Target, a HEAT repeat protein from Actinomycetes (possibly a single domain of it): METCDDVPGEQPHGSWRIRMLEQLRGPDLLLASNALLSLTYHEDDRDWLQTLLIDCVARGSDRQLRALSVTCMGHVARLDGVIRDDVLQLLRDLRSDPDLGGTAEDALDDVTSFADRR

Starting antibody Fv: VH: QVQLQQSGPGLVKPSQTLSLTCGISGDSVSRSGVEWNWLRQSPSRGLEWLGRTKYYSKWNNDYAVSMKSRITINPDTSRNQFSLQLNSVTPEDTAVYYCARINLFTSGKRTTGMDVWGRGTLVTVSS VL: QSVLTQPPSASGTPGQRVTISCSGSSSNPESQYFNWYQQVPGKPPKLLIYYDDKRPSGVSDRFSGSKSGTSASLAISGLQSEDEADYYCEAVGIAAEEEVFGGGTKLTVL

Predicted starting complex, target first:
């Protein structure tokens, strides 16, 4: 027996996204991290996802989840072969951040390696 | 340094549209990492957030759930301002209206609070 | 949607320490942080505390914020007559559809 709510999926519709957002906002860092990764890999609306990643960096309270959000920006470049200009600019600005700078450099390396084949 | 200048009529008749404008000096309405908000305040409801506009590669808006059916917030990059339209007003929409900035990223730190406010505009909805 | 509860009033005498509470009822309390605003009568709100306990430049260190679970607290030490104002908390979280403010606390300096 399989429930669609329990499987990280290729079903980017309302009920799955709502459940992922609930986990992302929740108190359990492992569940929140897994939700962010699942959204990064499986959410069909890539523009909405990149806006979410920016919001997580700006408004997140947990340092590890913020760092994962920056890593996920690099994953978007790997997965999609393209990244939005505002995400790229944020990564460049974060290079001087004492907490996120190294993670931002790694994400920028992903952008250089995998995005902008045009 | 950054200042918000509000303008708009202070008296609006019921069922009409309330329209306000917030001009920006010392910043840009389209700058990445800032969000431009409208709020209102009345004795009975206190401070209420109405919505915001923000430029993240394209214009994005968030609206309070209670206001979604009646509210529009529009940026204007050529005039460096953003506006509020609230349709079908009633006397319960009488309030002081504020615009405010959230500056998410500044010089290696973030605040996420509303750090610059307009001076407020009293709007009275009355026949 | 979320509700933030503040006492409607608080009071103290000059030199005392006063605290103002802000209680959330959100299902996601540990993913939130709180901002505080001071509003002197006739003026717009002014950002006083952000990220639970940080002060913007120009805000006195007599003001401090803290968070415990779903609740936040603003403390004002060395109370002065100029501190008489309304105080609002705001809860901030990831992907929130709305910004949420408390009902406000009127601080009277006796």
């Amino acid at each position: 027996m399989e429930t669609c709510d329990d499987v990280p999926g290729e079903q980017p519709h309302g009920s799955w996204r709502i459940r992922m957002l609930e986990q992302l906002r929740g108190p359990d860092l492992l569940l929140a991290s897994n939700a962010l990764l699942s959204l990064t890999y499986h959410e069909d609306d890539r523009d909405w996802l990149q806006t979410l990643l920016i919001d997580c960096v700006a408004r997140g309270s947990d340092r590890q989840l913020r760092a994962l959000s920056v890593t996920c920006m690099g994953h978007v470049a790997r997965l999609d072969g393209v990244i939005r200009d505002d995400v790229l600019q944020l990564l460049r600005d974060l290079r001087s951040d004492p907490d996120l700078g190294g993670t931002a450099e790694d994400a920028l390396d992903d952008v250089t390696s995998f995005a902008d084949r045009r | 340094q950054v200042q918000l200048q509000q303008s708009g009529p202070g008296l609006v008749k019921p069922s009409q549209t309330l329209s306000l404008t917030c001009g920006i000096s010392g910043d840009s309405v389209s700058r990445s990492g800032v969000e431009w908000n409208w709020l209102r305040q009345s004795p009975s409801r206190g401070l209420e957030w109405l919505g915001r506009t923000k430029y993240y590669s394209k214009w994005n808006n968030d609206y309070a759930v209670s206001m979604k059916s009646r509210i529009t917030i529009n940026p204007d990059t050529s005039r460096n301002q953003f506006s509020l339209q609230l349709n079908s007003v009633t006397p319960e929409d009488t309030a002081v209206y504020y615009c405010a900035r959230i500056n998410l990223f500044t010089s290696g730190k973030r605040t996420t609070g509303m750090d610059v406010w307009g001076r407020g505009t009293l709007v009275t909805v009355s026949s | 949607q979320s509700v933030l509860t503040q006492p409607p009033s608080a009071s103290g005498t000059p030199g005392q320490r006063v605290t103002i509470s802000c209680s959330g009822s959100s299902s996601n309390p540990e993913s939130q942080y709180f901002n505080w605003y001071q509003q002197v009568p006739g003026k717009p709100p002014k950002l006083l505390i952000y990220y639970d306990d940080k002060r913007p430049s120009g805000v006195s260190d007599r003001f401090s914020g803290s968070k415990s679970g779903t609740s936040a607290s603003l403390a004002i030490s060395g109370l002065q007559s100029e501190d008489e104002a309304d105080y609002y908390c705001e809860a901030v979280g990831i992907a929130a559809e709305e910004e949420v403010f408390g009902g406000g606390t009127k601080l009277t300096v006796l």

The site centred on the target helix running from D47 to R59 and the loop after it, flanked by R25 on one side and R84, D86 and L90 on the other. Target residues carry no prefix, while H: and L: mark the binder's heavy and light chains, each numbered sequentially rather than by an antibody scheme. All structures and binding outcomes were computed, and none was tested experimentally.

In the starting model, R59 formed salt bridges with H:E35 and L:E99 and lay against L:Y33 and L:V92. CDR-H3 covered V57, A58 and L90, and the CDR-L3 backbone hydrogen-bonded to R25 and D55. Each round modified the running best, and mutations were carried forward only when they improved the prediction.

Round 1 made H:K58->E/L:Y51->E, and predicted binding was essentially unchanged relative to the running best. In CDR-H2, the charge reversal removed a salt bridge to D47 and left a glutamate near the acidic D86. In CDR-L2, the tyrosine's hydrogen bond to the A58 backbone went unreplaced. Neither original contact therefore seemed essential, and the starting design stayed.

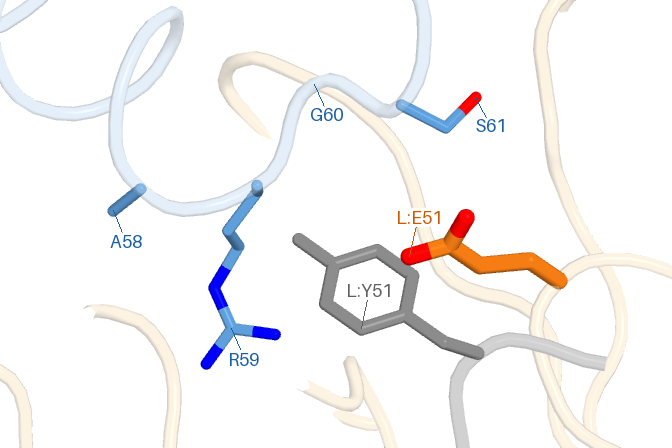
L:Y51->E beside target A58 to S61, with the old side chain gray, the new one orange and the target residues blue. Each close-up shows one of several predicted models, with close polar atoms joined by dashes; the discussion ignores those that don't recur across predictions.

Looking at L:N28->D/L:V92->F in round 2, the predicted verdict was unfavorable. Position L:28, in CDR-L1, merely went from grazing G26 to grazing R25. In CDR-L3, phenylalanine lay against R59 as valine had, but the binder shifted. L:Y33 gained a hydrogen bond to R59, while L:I94 left C56 and the L:A95 backbone lost its bonds to R25 and D55. The ring may have been too bulky, though the pair was never separated. Both were dropped.

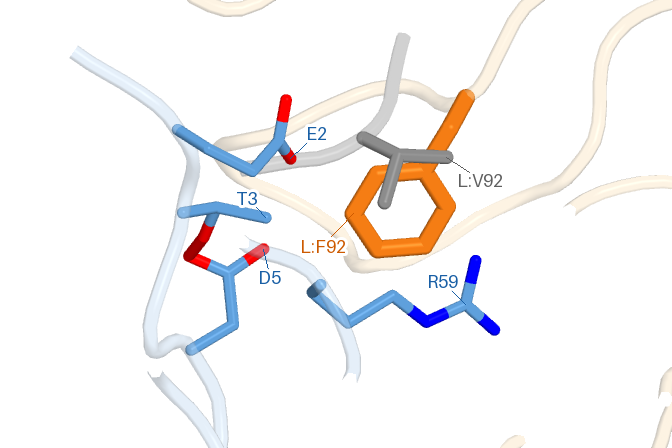
L:V92->F with target R59, E2, T3 and D5.

In round 3, the binder with H:I102->L/L:N28->Q was a stronger predicted hit than the running best, and replaced it. The mutated residues' own contacts did not explain why: leucine in CDR-H3 only brushed R59, like isoleucine before it, and glutamine exchanged a glancing contact with G26 for nothing persistent. Nearby, however, L:P29 settled against R25 and the L:S31 backbone bonded to S61, so the benefit may have been indirect.

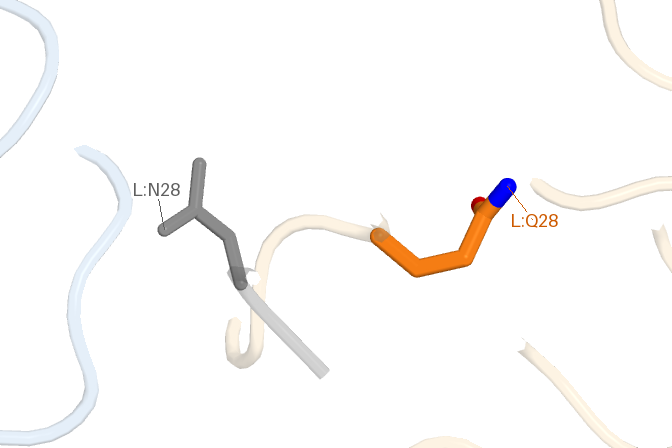
L:N28->Q, with the old binder superposed on the new pose and no target residue near enough to draw.

As for H:F105->E/L:Y51->G in round 4, the binder was predicted to bind far worse, and the pair was rejected. It could not be placed reliably, so no new contacts could be read. H:F105 in CDR-H3 had covered V57, A58 and L90, a nonpolar patch where burying a carboxylate should be costly. Since losing L:Y51 had been tolerated earlier, the phenylalanine was the likelier cause, although glycine could also have loosened CDR-L2.

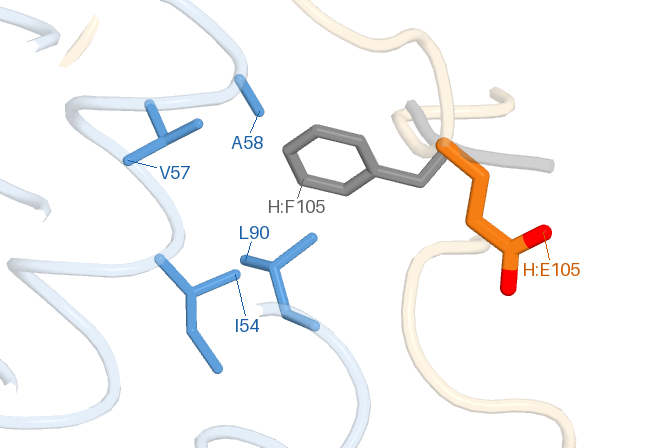
H:F105->E superposed on the earlier pose, with target I54, V57, A58 and L90.

After H:E35->N/H:F105->N in round 5, the computed affinity was far lower, and the running best stood. Again no trustworthy binding arrangement emerged. H:E35 in CDR-H1 had paired with R59 despite sitting near D55, and a neutral amide could not preserve that salt bridge. Asparagine was also a small, polar substitute for the ring over V57, A58 and L90. Either loss, or both, could have been responsible.

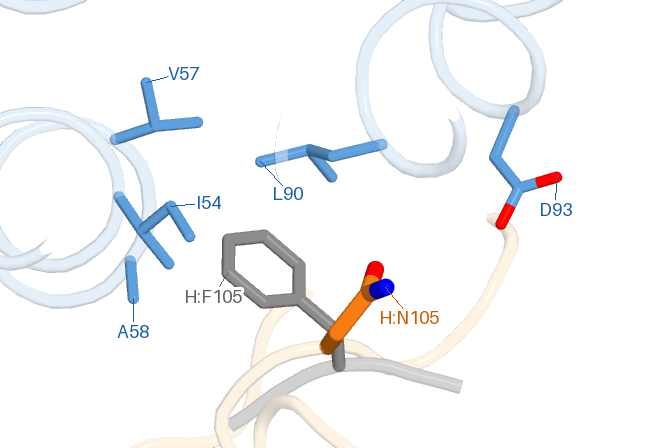
H:F105->N superposed on the earlier pose, with target I54, V57, A58, L90 and D93.

Round 6 made H:Y56->F/L:S31->Y, and predicted binding improved relative to the running best. The CDR-H2 ring stayed against T51 and I54 without its hydroxyl, and neighbouring H:S57 gained a hydrogen bond to D47. In CDR-L1, tyrosine gave up the serine's hydrogen bonds with R25 and S61 without finding a lasting partner, and L:P29 left R25. A less polar ring beside I54 was a plausible explanation, but neither mutation was tested alone. Both were kept.

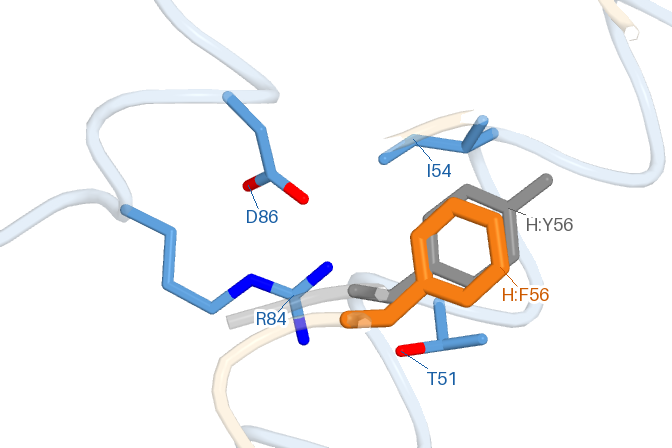
H:Y56->F with target T51, I54, R84 and D86.

Looking at H:G33->F in round 7, the modelled verdict was favorable, and this became the running best. Glycine in CDR-H1 had made no stable contact, whereas phenylalanine reached I54, D86 and L90. The gain belonged to this mutation alone, and it came despite lost hydrogen bonds from H:S32 to D86 and from H:S57 to D47. The ring probably filled vacant space, extending the hydrophobic coverage provided by H:F56 and H:F105.

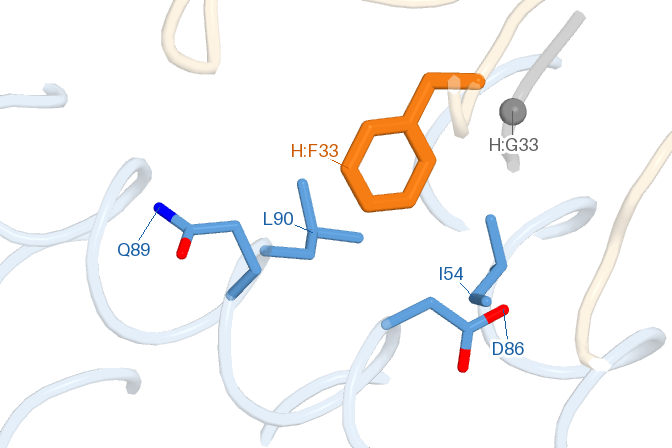
H:G33->F with target I54, D86, Q89 and L90.

In round 8, the binder with H:F56->W/L:G93->Q was predicted to be comparable to the running best. Tryptophan covered T51 and I54, just as phenylalanine had. In CDR-L3, glutamine reached R25 where glycine had only skimmed D55 and R59, but H:T112 came off A58 and L:I94 came off L24. Gains and losses may have cancelled, and neither mutation was retained.

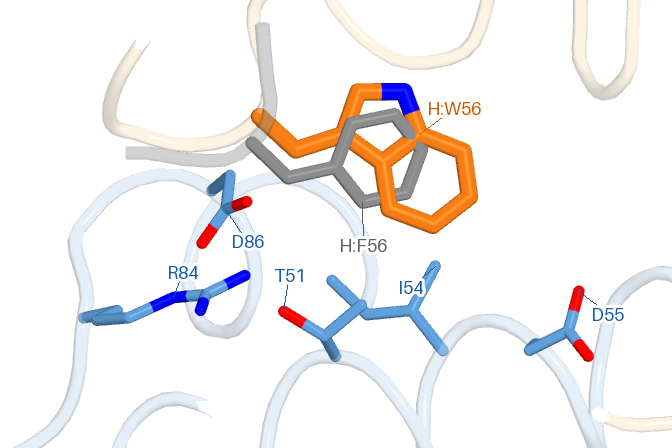
H:F56->W with target T51, I54, D55, R84 and D86.

As for H:L104->G/L:Y33->V in round 9, the binder ended up with far worse predicted binding. Glycine removed a CDR-H3 contact with A58, and valine in CDR-L1 rested on S61 instead of R59. H:T112 also left A58, and the hydrogen bonds from H:R110 to the G60 backbone and from L:Q32 to the S61 backbone disappeared. A new bond from L:K67 to S61 apparently could not offset the thinner packing at the helix end. The pair was discarded.

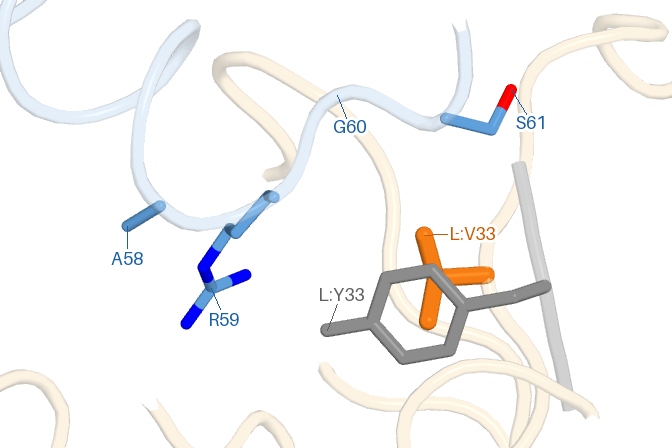
L:Y33->V with target A58, R59, G60 and S61.

After H:F33->W/L:G93->E in round 10, the expected affinity was about the same, so the running best remained. Tryptophan kept I54 and L90 while trading D86 for Q89. Glutamate at L:93 behaved like the earlier glutamine, leaning on R25 as L:I94 lost L24. There seemed to be room for a larger aromatic at H:33, with no evident advantage in this pairing.

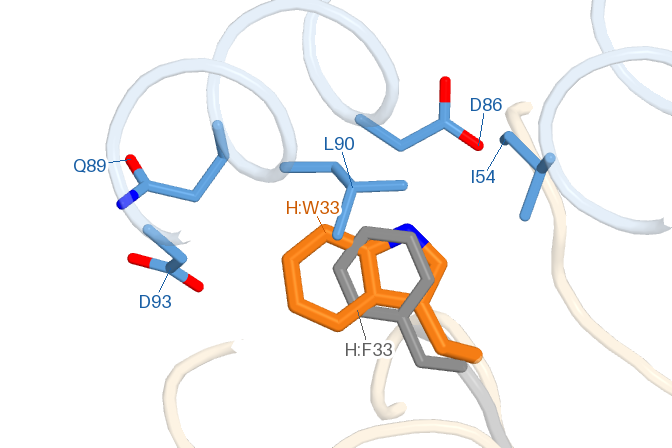
H:F33->W with target I54, D86, Q89, L90 and D93.

Round 11 made L:A95->F, and predicted binding weakened relative to the running best. The ring found L21, R25 and L52, and L:E98 gained a salt bridge to R25. However, the alanine's backbone hydrogen bonds to R25 and D55 were gone, as were the L:I94 backbone bond to R25 and its packing against L24 and G60. The close fit of the CDR-L3 backbone appeared to matter more than added hydrophobic surface, and alanine stayed.

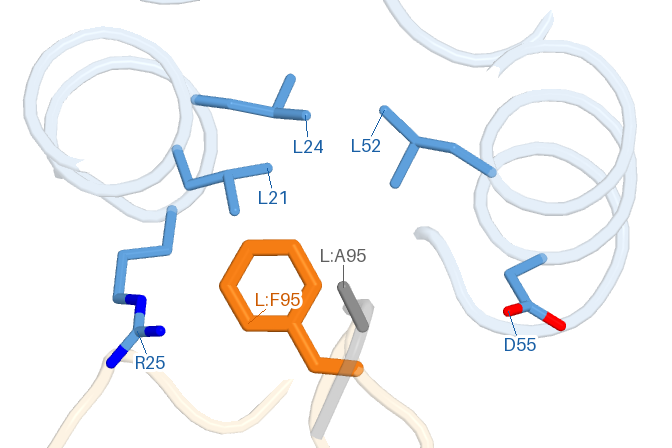
L:A95->F with target L21, L24, R25, L52 and D55.

Looking at H:T112->Y/L:E30->Q in round 12, the computed verdict was unfavorable. Threonine in CDR-H3 had rested on A58, whereas tyrosine lay against R59 and hydrogen-bonded to it. In CDR-L1, position L:30 moved from the fringe of R25 onto P27, and L:Y31 engaged G26 and P27, but L:Q32 lost its hydrogen bonds to S61. The contacts surrendered may have been worth more than those gained. Neither mutation could be blamed alone, and neither was kept.

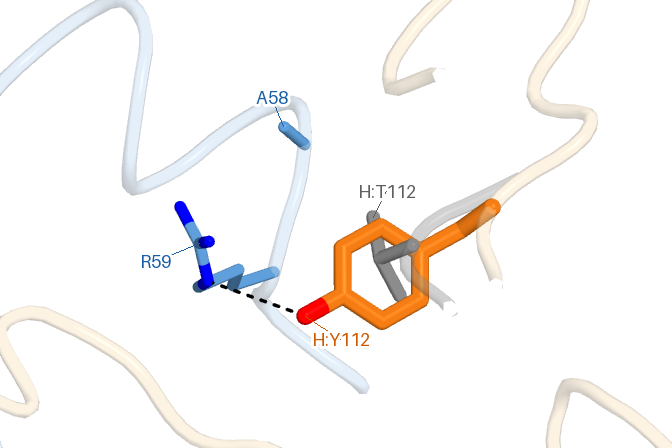
H:T112->Y with target A58 and R59.

In round 13, the binder with H:K58->R was a comparable hit to the running best in the prediction. Arginine preserved the salt bridge to D47, as expected of a charge-conserving swap, and L:E30 picked up a contact with P27 to no apparent benefit. Lysine was retained.

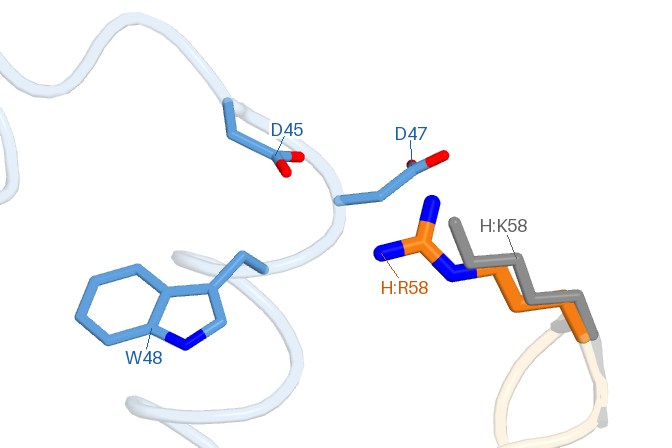
H:K58->R with target D45, D47 and W48.

As for H:F33->N/H:F105->L in round 14, modelled binding was far worse, and the pair was rejected. The rings had together covered I54, V57, A58, D86 and L90, but neither replacement held a consistent contact. The binder shifted, separating H:K58 from D47 and L:I94 from L24. Keeping H:105 hydrophobic was thus insufficient, at least with the ring at H:33 also gone.

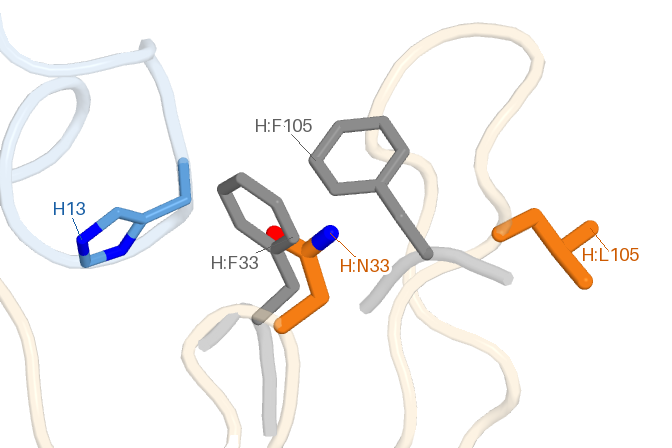
H:F33->N/H:F105->L, with the old binder superposed on the new pose and the target's histidine H13 drawn.

After H:K58->N/H:L104->P in round 15, the predicted affinity was far lower, and the running best stayed. The original residues had contacted D47 and A58 respectively, and the variant had no dependable placement. Because even charge reversal at H:58 had been tolerated earlier, proline was the stronger suspect. It removed the leucine side chain and may have distorted CDR-H3 immediately beside H:F105.

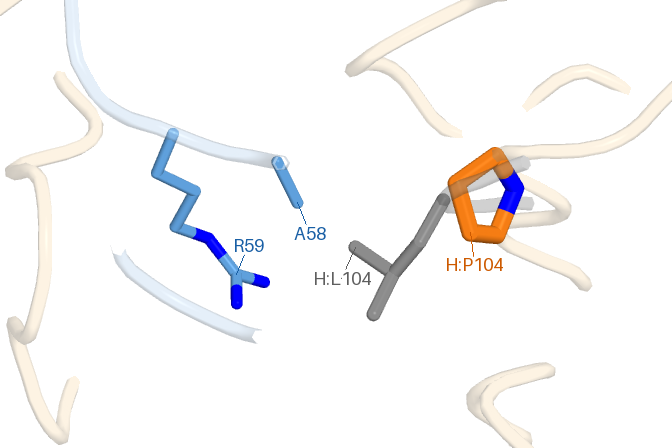
H:L104->P superposed on the earlier pose, with target A58 and R59.

The best design overall was the one from round 7, carrying H:G33->F/H:Y56->F/H:I102->L/L:N28->Q/L:S31->Y. It was predicted to bind far better than the start, with a confidently modelled interface.

Final sequence: VH: QVQLQQSGPGLVKPSQTLSLTCGISGDSVSRSFVEWNWLRQSPSRGLEWLGRTKYFSKWNNDYAVSMKSRITINPDTSRNQFSLQLNSVTPEDTAVYYCARLNLFTSGKRTTGMDVWGRGTLVTVSS VL: QSVLTQPPSASGTPGQRVTISCSGSSSQPEYQYFNWYQQVPGKPPKLLIYYDDKRPSGVSDRFSGSKSGTSASLAISGLQSEDEADYYCEAVGIAAEEEVFGGGTKLTVL

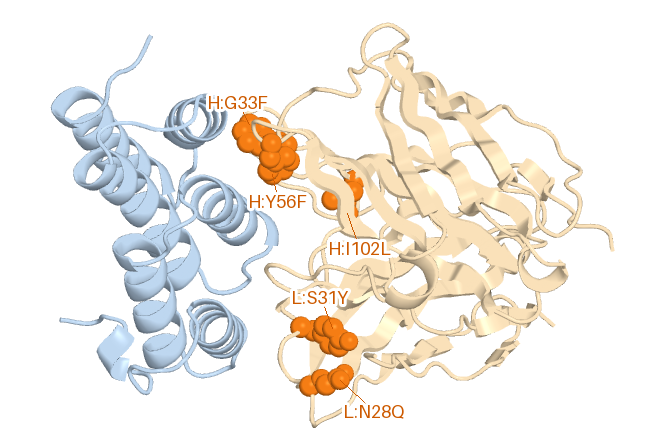
The final complex, with the target pale blue, the binder pale orange and the side chains that differ from the start as orange spheres.

The predictions favored aromatic coverage of the largely nonpolar surface formed by T51, I54, V57, A58 and L90. That meant phenylalanine at H:33, H:56 and H:105, with the cleanest evidence at H:33 and with tryptophan tolerated at the first two. At the helix end, the favored arrangement kept H:L104 and H:T112 against A58, and surrounded R59 with the acids H:E35 and L:E99 and the packing side chains L:Y33 and L:V92. It also retained hydrogen bonds from H:R110 to the target backbone and from L:Q32 to S61, though neither residue was mutated. A small residue was preferred at L:95, where the backbone met R25 and D55, whereas the charge at H:58 seemed to matter little.

The models argued against extra bulk at L:95 and, on the evidence of paired mutations, against large rings at L:92 or H:112, small or polar replacements at H:33, H:105 or L:33, and glycine or proline at H:104. Added bulk was favored where it reached uncovered hydrophobic surface while leaving the contacts around A58, R59 and the CDR-L3 backbone in place.